# A minibinder on the strand edge of an HPF/RaiA protein

The surface covered by the binder comprised the target's N-terminal β-strand, the loop after it and the face of the adjoining helix. The target was an HPF/RaiA family ribosome-associated protein from Geothrix, possibly a single domain of it, and the binder was a 69-residue miniprotein. All structures and effects on binding reported here came from computation, not experiment.

Target sequence: MRIEVRSSGFTTSEALRAHLERRLGSAIARRADGILRLVVRMRDENGPRGGLDKRCRIEFELRGGPRQVVEAVAGDFYAAVDAASRRLGRAVDRALDRPLG

Starting binder sequence: QEDEHATIYTFKDGGYLRFVFNAKGELLSQERVPDGGFFFPPLFERDLEDLSEEEIEELREEAREEARR

Computed backbone of the complex, before any changes:
Amino acid sequence: MRIEVRSSGFTTSEALRAHLERRLGSAIARRADGILRLVVRMRDENGPRGGLDKRCRIEFELRGGPRQVVEAVAGDFYAAVDAASRRLGRAVDRALDRPLG
Amino acid sequence: QEDEHATIYTFKDGGYLRFVFNAKGELLSQERVPDGGFFFPPLFERDLEDLSEEEIEELREEAREEARR
């Protein structure tokens, strides 16, 4: 599996990168063999302004399947990562549970 | 502001190799990512410990090109 992480509008930290990697791994643990690529985009869309402006967007590419996208917006990147990762896990499960038994 | 692009290569022995570049193609970090209790499937059927320095340089250059788009 190829994993790419793009960050824009802020400086990442080792703690945030480690958190993202843990949440991605946990979210897809049971289905990882079905995934070719993950591309994560984290953006601080308003910079100095607070609120729900931290976006985590995860594009995933399945073996023989279409590319799909999940995303979440929150007041901090840890929360945005958590929500987007949960959505990733559910979306991957749904996409791979199609009639294969 | 500088955009960052991390590329993670995963290997058969459970090693991860992470390169981080800015948008200008400057290397910000290169490291083996600690295993925090999760596992990504290997991208390569090779052990990270078995890669030559030339092979690592090829992966680093690939990651640089991806960071620049």

At the outset, the binder's first strand paired with the target's through backbone hydrogen bonds, while a loop bearing two phenylalanines lay against the target helix. Each trial made substitutions in the parent, meaning the best binder up to that point.

## 1. A6→Y

The sequence containing A6→Y was predicted to bind the target far more loosely. Binder A6, in the first strand, had shared a backbone hydrogen bond with target V5. The variant could not be placed reliably on the target, so its contacts were unknown. One possibility was that a large ring fitted poorly where the two strands met.

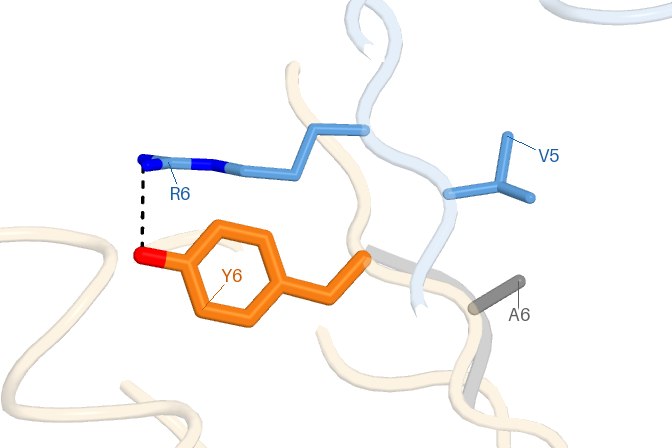
Binder substitution A6→Y near target V5 and R6, with the old side chain gray, the new one orange and target residues blue. These views use one predicted model apiece and draw its polar contacts as dashes; the description keeps to bonds found in a majority of the models.

## 2. E2→W

With E2→W, predicted affinity improved over the parent. The glutamate, in the binder's N-terminal loop, had only grazed target F10, whereas tryptophan lay against target R6, S7, S8 and R41. A broad indole ring is well suited to resting on arginine side chains and an exposed strand surface.

The neighbouring binder residues also adjusted. The Q1 backbone bonded to target S8, and D3 exchanged its hydrogen bond to S8 for bonds to the backbones of target S7 and G9. The tryptophan thus appeared to anchor an extension of the strand pairing, and this variant became the parent.

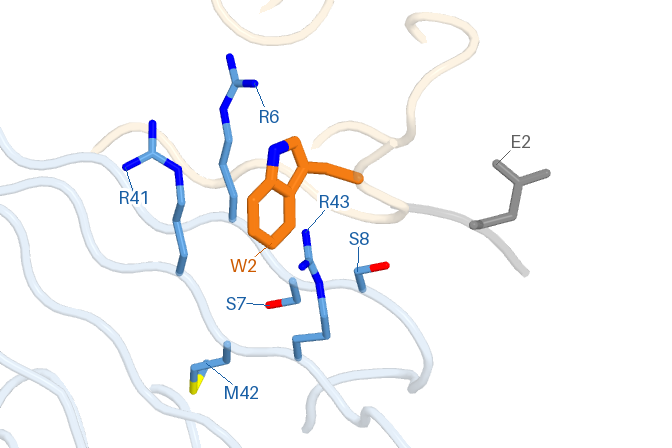
E2→W beside target R6, S7, S8 and R41, with the old binder laid onto the new pose.

## 3. E4→V + S29→N

For the E4→V + S29→N variant, the computed affinity declined. Valine preserved the first strand's backbone bond to target S7 but could not reproduce the glutamate's hydrogen bond to target T12. In the binder's third strand, S29 had made no lasting contact, and asparagine merely brushed target E14 and R17. The missing T12 bond was a plausible cause, although the substitutions were not separated.

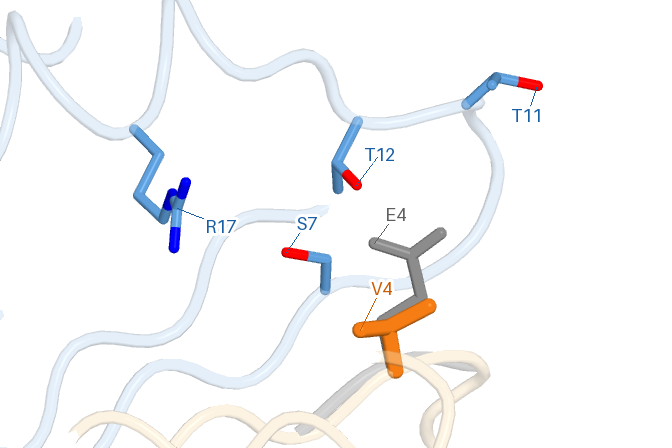
Binder substitution E4→V near target S7, T11, T12 and R17.

## 4. A6→N + E66→N

With A6→N + E66→N, the modelled complex seemed much more loosely bound, and no dependable arrangement emerged. E66, in the binder's helix, had formed a salt bridge with target R2, which a neutral amide cannot do. Position 6 had meanwhile received a larger, polar side chain at the strand junction. Either change could have been responsible.

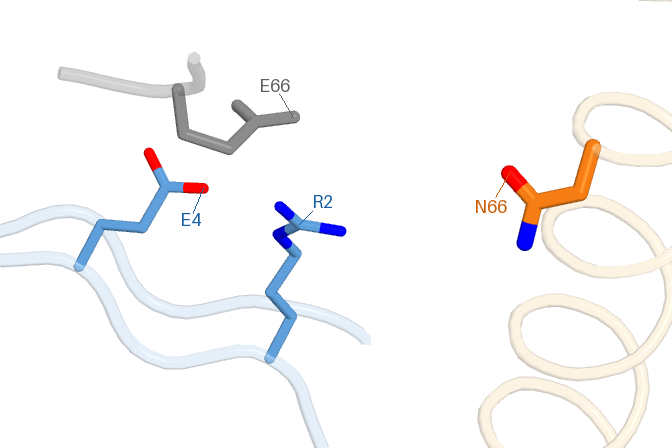
E66→N near target R2 and E4, with the variant laid onto the earlier design's pose.

## 5. H5→D + T10→W

The sequence containing H5→D + T10→W was expected to bind much more weakly. Binder H5 had rested against target R6 and hydrogen-bonded to it. Aspartate hardly reached that arginine, despite its complementary charge. Tryptophan at position 10, farther along the first strand, only skimmed target M1, and binder E4 lost its bond to target T12. Neither added charge nor added bulk had produced a substantial new contact.

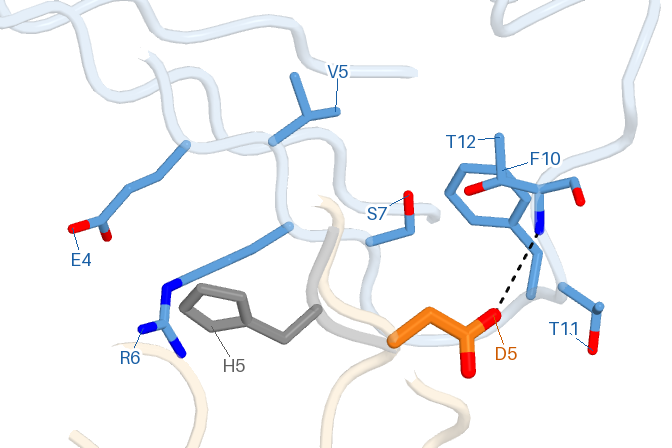
H5→D beside target E4, V5 and R6.

## 6. A6→G + V33→I

Predicted affinity rose above that of the parent with A6→G + V33→I. Glycine kept the backbone bond to target V5, while position 33, in the third strand, had no persistent target contact with either side chain. Binder T7 now lay against target E4 and hydrogen-bonded to it, and binder T10 bonded to the backbone of target M1.

Removing the methyl group may have let the strands settle together, though an indirect contribution from isoleucine could not be excluded. Both substitutions were carried forward.

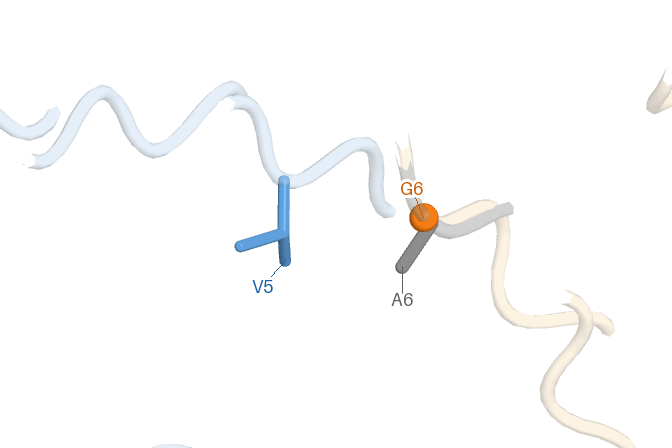
A6→G opposite target V5.

## 7. Y16→M

For the Y16→M variant, the predicted affinity fell sharply, and its position on the target was uncertain. From the binder's second strand, Y16 had both pressed against and hydrogen-bonded to E21 of the target helix. Methionine offers neither a flat ring nor a hydroxyl donor, and the loss of one or both probably mattered.

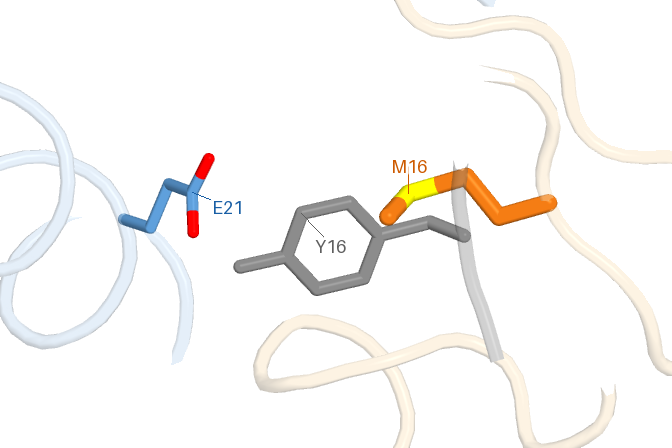
Y16→M beside target E21.

## 8. I8→T

With I8→T, the complex seemed far less tightly bound in the model. Binder I8 had fitted against I3 of the target strand and E21 of the target helix. The smaller, more polar threonine retained only the backbone bond to I3. The binder also shifted, breaking the bond from its E4 to target T12 and the contacts of its T7 with target E4. Nonpolar packing here evidently helped to hold the whole strand in place.

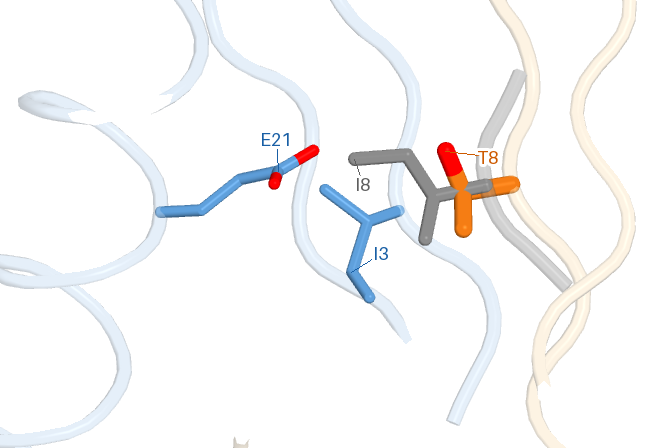
I8→T beside target I3 and E21.

## 9. G6→V + A67→N

The sequence containing G6→V + A67→N was computed to bind far more loosely. Valine kept the backbone bond to target V5 and added side-chain contact with it, while asparagine, in the binder's helix, made only glancing contact with target E4 and R6. Binder E4 gained a salt bridge to target R17, but binder H5 and T7 lost their hydrogen bonds to target E4. The branched valine may have disturbed the strand pairing, although its effect was not isolated.

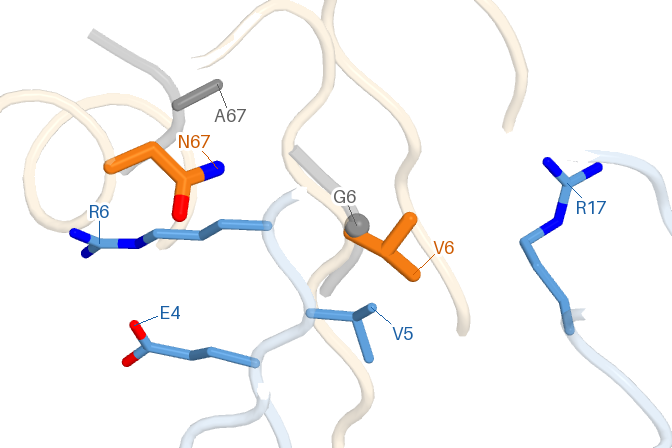
G6→V + A67→N near target E4, V5, R6 and R17.

## 10. T10→V

Predicted affinity dropped steeply from the parent with T10→V, and no trustworthy complex was obtained. Binder T10 had hydrogen-bonded to the backbone of target M1. Valine has nearly the same shape as threonine but carries a methyl in place of the hydroxyl, which suggested that this end of the strand pair depended on the polar group.

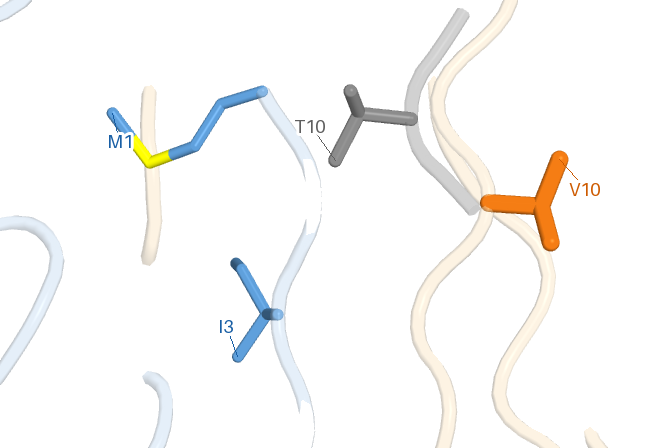
T10→V near target M1 and I3, with the variant laid onto the earlier design's pose.

## 11. E4→L + T7→H

For the E4→L + T7→H variant, the modelled affinity declined markedly. Leucine maintained the backbone bond to target S7 but gave up the glutamate's contact with target T11 and hydrogen bond to T12. Histidine lay against target R2 and E4 without the hydrogen bond that threonine had made. Binder R18 also lost its salt bridge to target E14, and binder T10 its bond to target M1. As in trial 3, a nonpolar residue at position 4 accompanied a decline, again with a second substitution present.

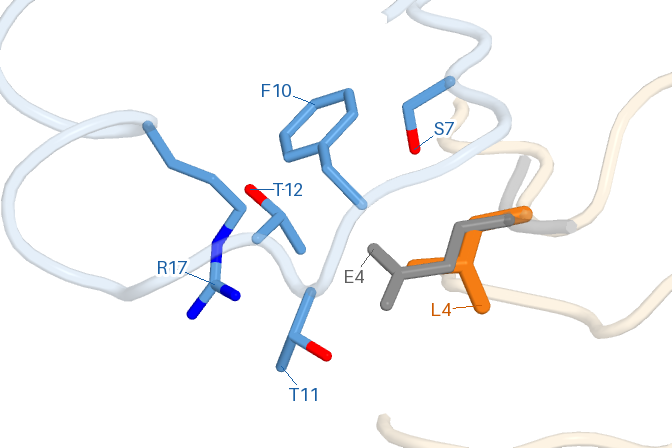
Binder substitution E4→L near target S7, T11, T12 and R17.

## 12. T7→M + E31→R

With T7→M + E31→R, the predicted complex seemed more tightly bound. E31, in the binder's third strand, had placed a negative charge near target E14. Arginine lay along that glutamate and formed a salt bridge, turning a likely repulsion into an attraction. Methionine stayed against target E4 without threonine's hydrogen bond. Binder H5 also lost its bond to target E4, while the backbone of binder A67 gained one to target R6.

Charge reversal offered the simplest explanation, but neither substitution was tested alone. Both passed into the new parent.

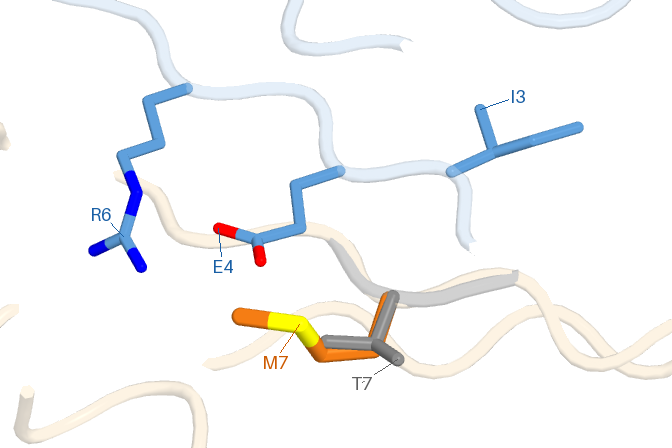
T7→M near target I3, E4 and R6.

## 13. P41→V

The sequence containing P41→V was predicted to bind with essentially unchanged tightness. Both residues, in the binder's phenylalanine-bearing loop, made a backbone bond to target M1 and touched target A32. Valine exchanged packing on M1 for packing on target D33, apparently an even trade. The parent kept its proline.

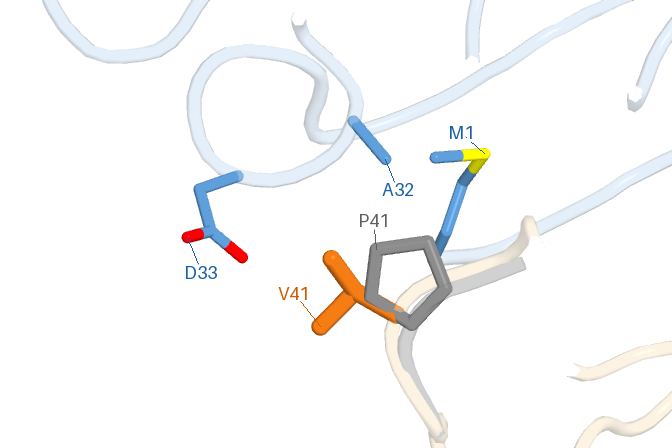
P41→V near target M1, A32 and D33.

## 14. W2→H + R18→K

Computed affinity fell far below the parent's with W2→H + R18→K. Histidine lay on target G9 and F10, away from the patch that tryptophan had covered, which by now included target R43. The bonds that binder Q1 and D3 had gained in trial 2 disappeared. In the second strand, lysine preserved both of arginine's salt bridges, to target E14 and E21. The contacts therefore pointed mainly to the loss of tryptophan, in agreement with its isolated effect earlier.

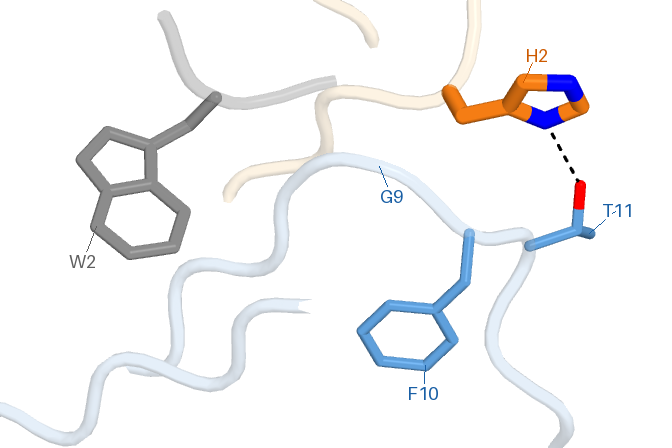
W2→H near target G9, F10 and T11, with the old binder laid onto the new pose.

## 15. R31→M + L43→I

For the R31→M + L43→I variant, the expected affinity declined. Methionine could not form arginine's salt bridge and scarcely met target E14. Isoleucine, in a binder loop, kept leucine's contact with target M1 and also reached target R2. The result was consistent with a benefit from positive charge at position 31, without establishing it.

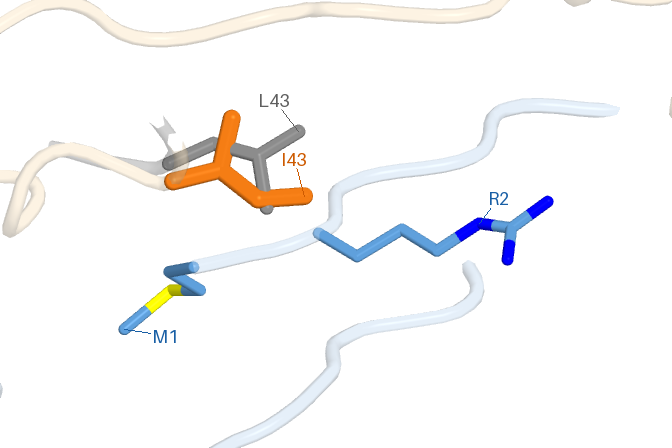
L43→I beside target M1 and R2.

## 16. G6→Y + L43→N

With G6→Y + L43→N, the modelled complex seemed much more loosely bound. Tyrosine could be placed this time, touching target V5 and R17 and hydrogen-bonding to target E21. Asparagine replaced leucine's packing on target M1 with a bond to its backbone. However, binder W2 lost contact with target R43, H5 its bond to target R6, and F38 its contact with target R22. Accommodating the ring may have disturbed the wider interface, though the asparagine could also have contributed.

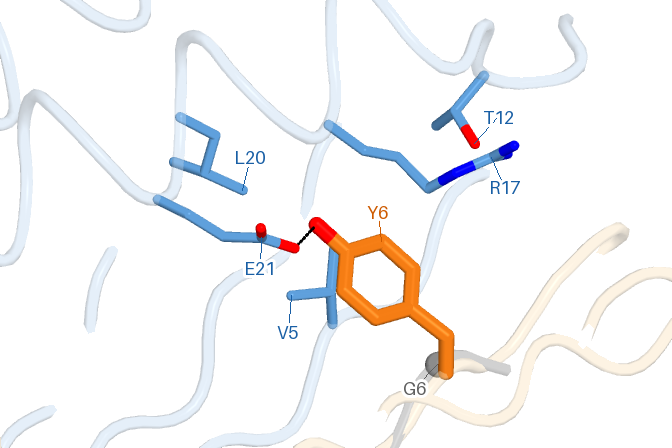
G6→Y near target V5, R17 and E21.

## What the target asks of a binder

The best design came from trial 12 and combined E2→W, A6→G, T7→M, E31→R and V33→I. Its interface was modelled with confidence, and it was predicted to bind far better than the starting design.

Final binder sequence: QWDEHGMIYTFKDGGYLRFVFNAKGELLSQRRIPDGGFFFPPLFERDLEDLSEEEIEELREEAREEARR

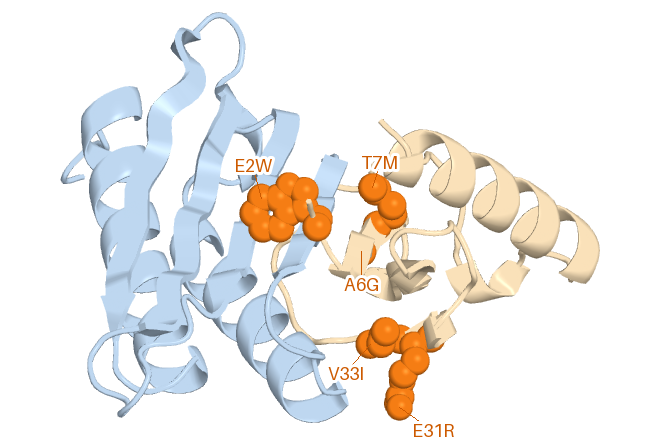
The whole final complex, with the target pale blue, the binder pale orange and side chains that differ from the start as orange spheres.

The predictions favored a binder strand paired with target I3, V5 and S7 and secured by particular side chains. These were a large aromatic at position 2 over the target's arginines, a glutamate at 4 bonding to target T12, a nonpolar isoleucine at 8 against target I3, and a threonine at 10 near target M1. Position 6 fared best as glycine, and every variant with a residue larger than alanine there did much worse, even when it added contacts.

Along the target helix, the predictions favored tyrosine at binder position 16 for target E21, and positive charge at 18 and probably 31 for the acidic E14 and E21 surface. Binder F38 and F40 covered the helix near target G25 but were never varied, and position 41 accepted proline or valine. Binder H5 and E66 engaged target R6 and R2, though their individual contributions remained unresolved. The changes to avoid, on this computed evidence, were bulk at position 6, a smaller residue at 2, a smaller polar one at 8, and nonpolar replacements for the polar partners at 4, 10, 16 and 31.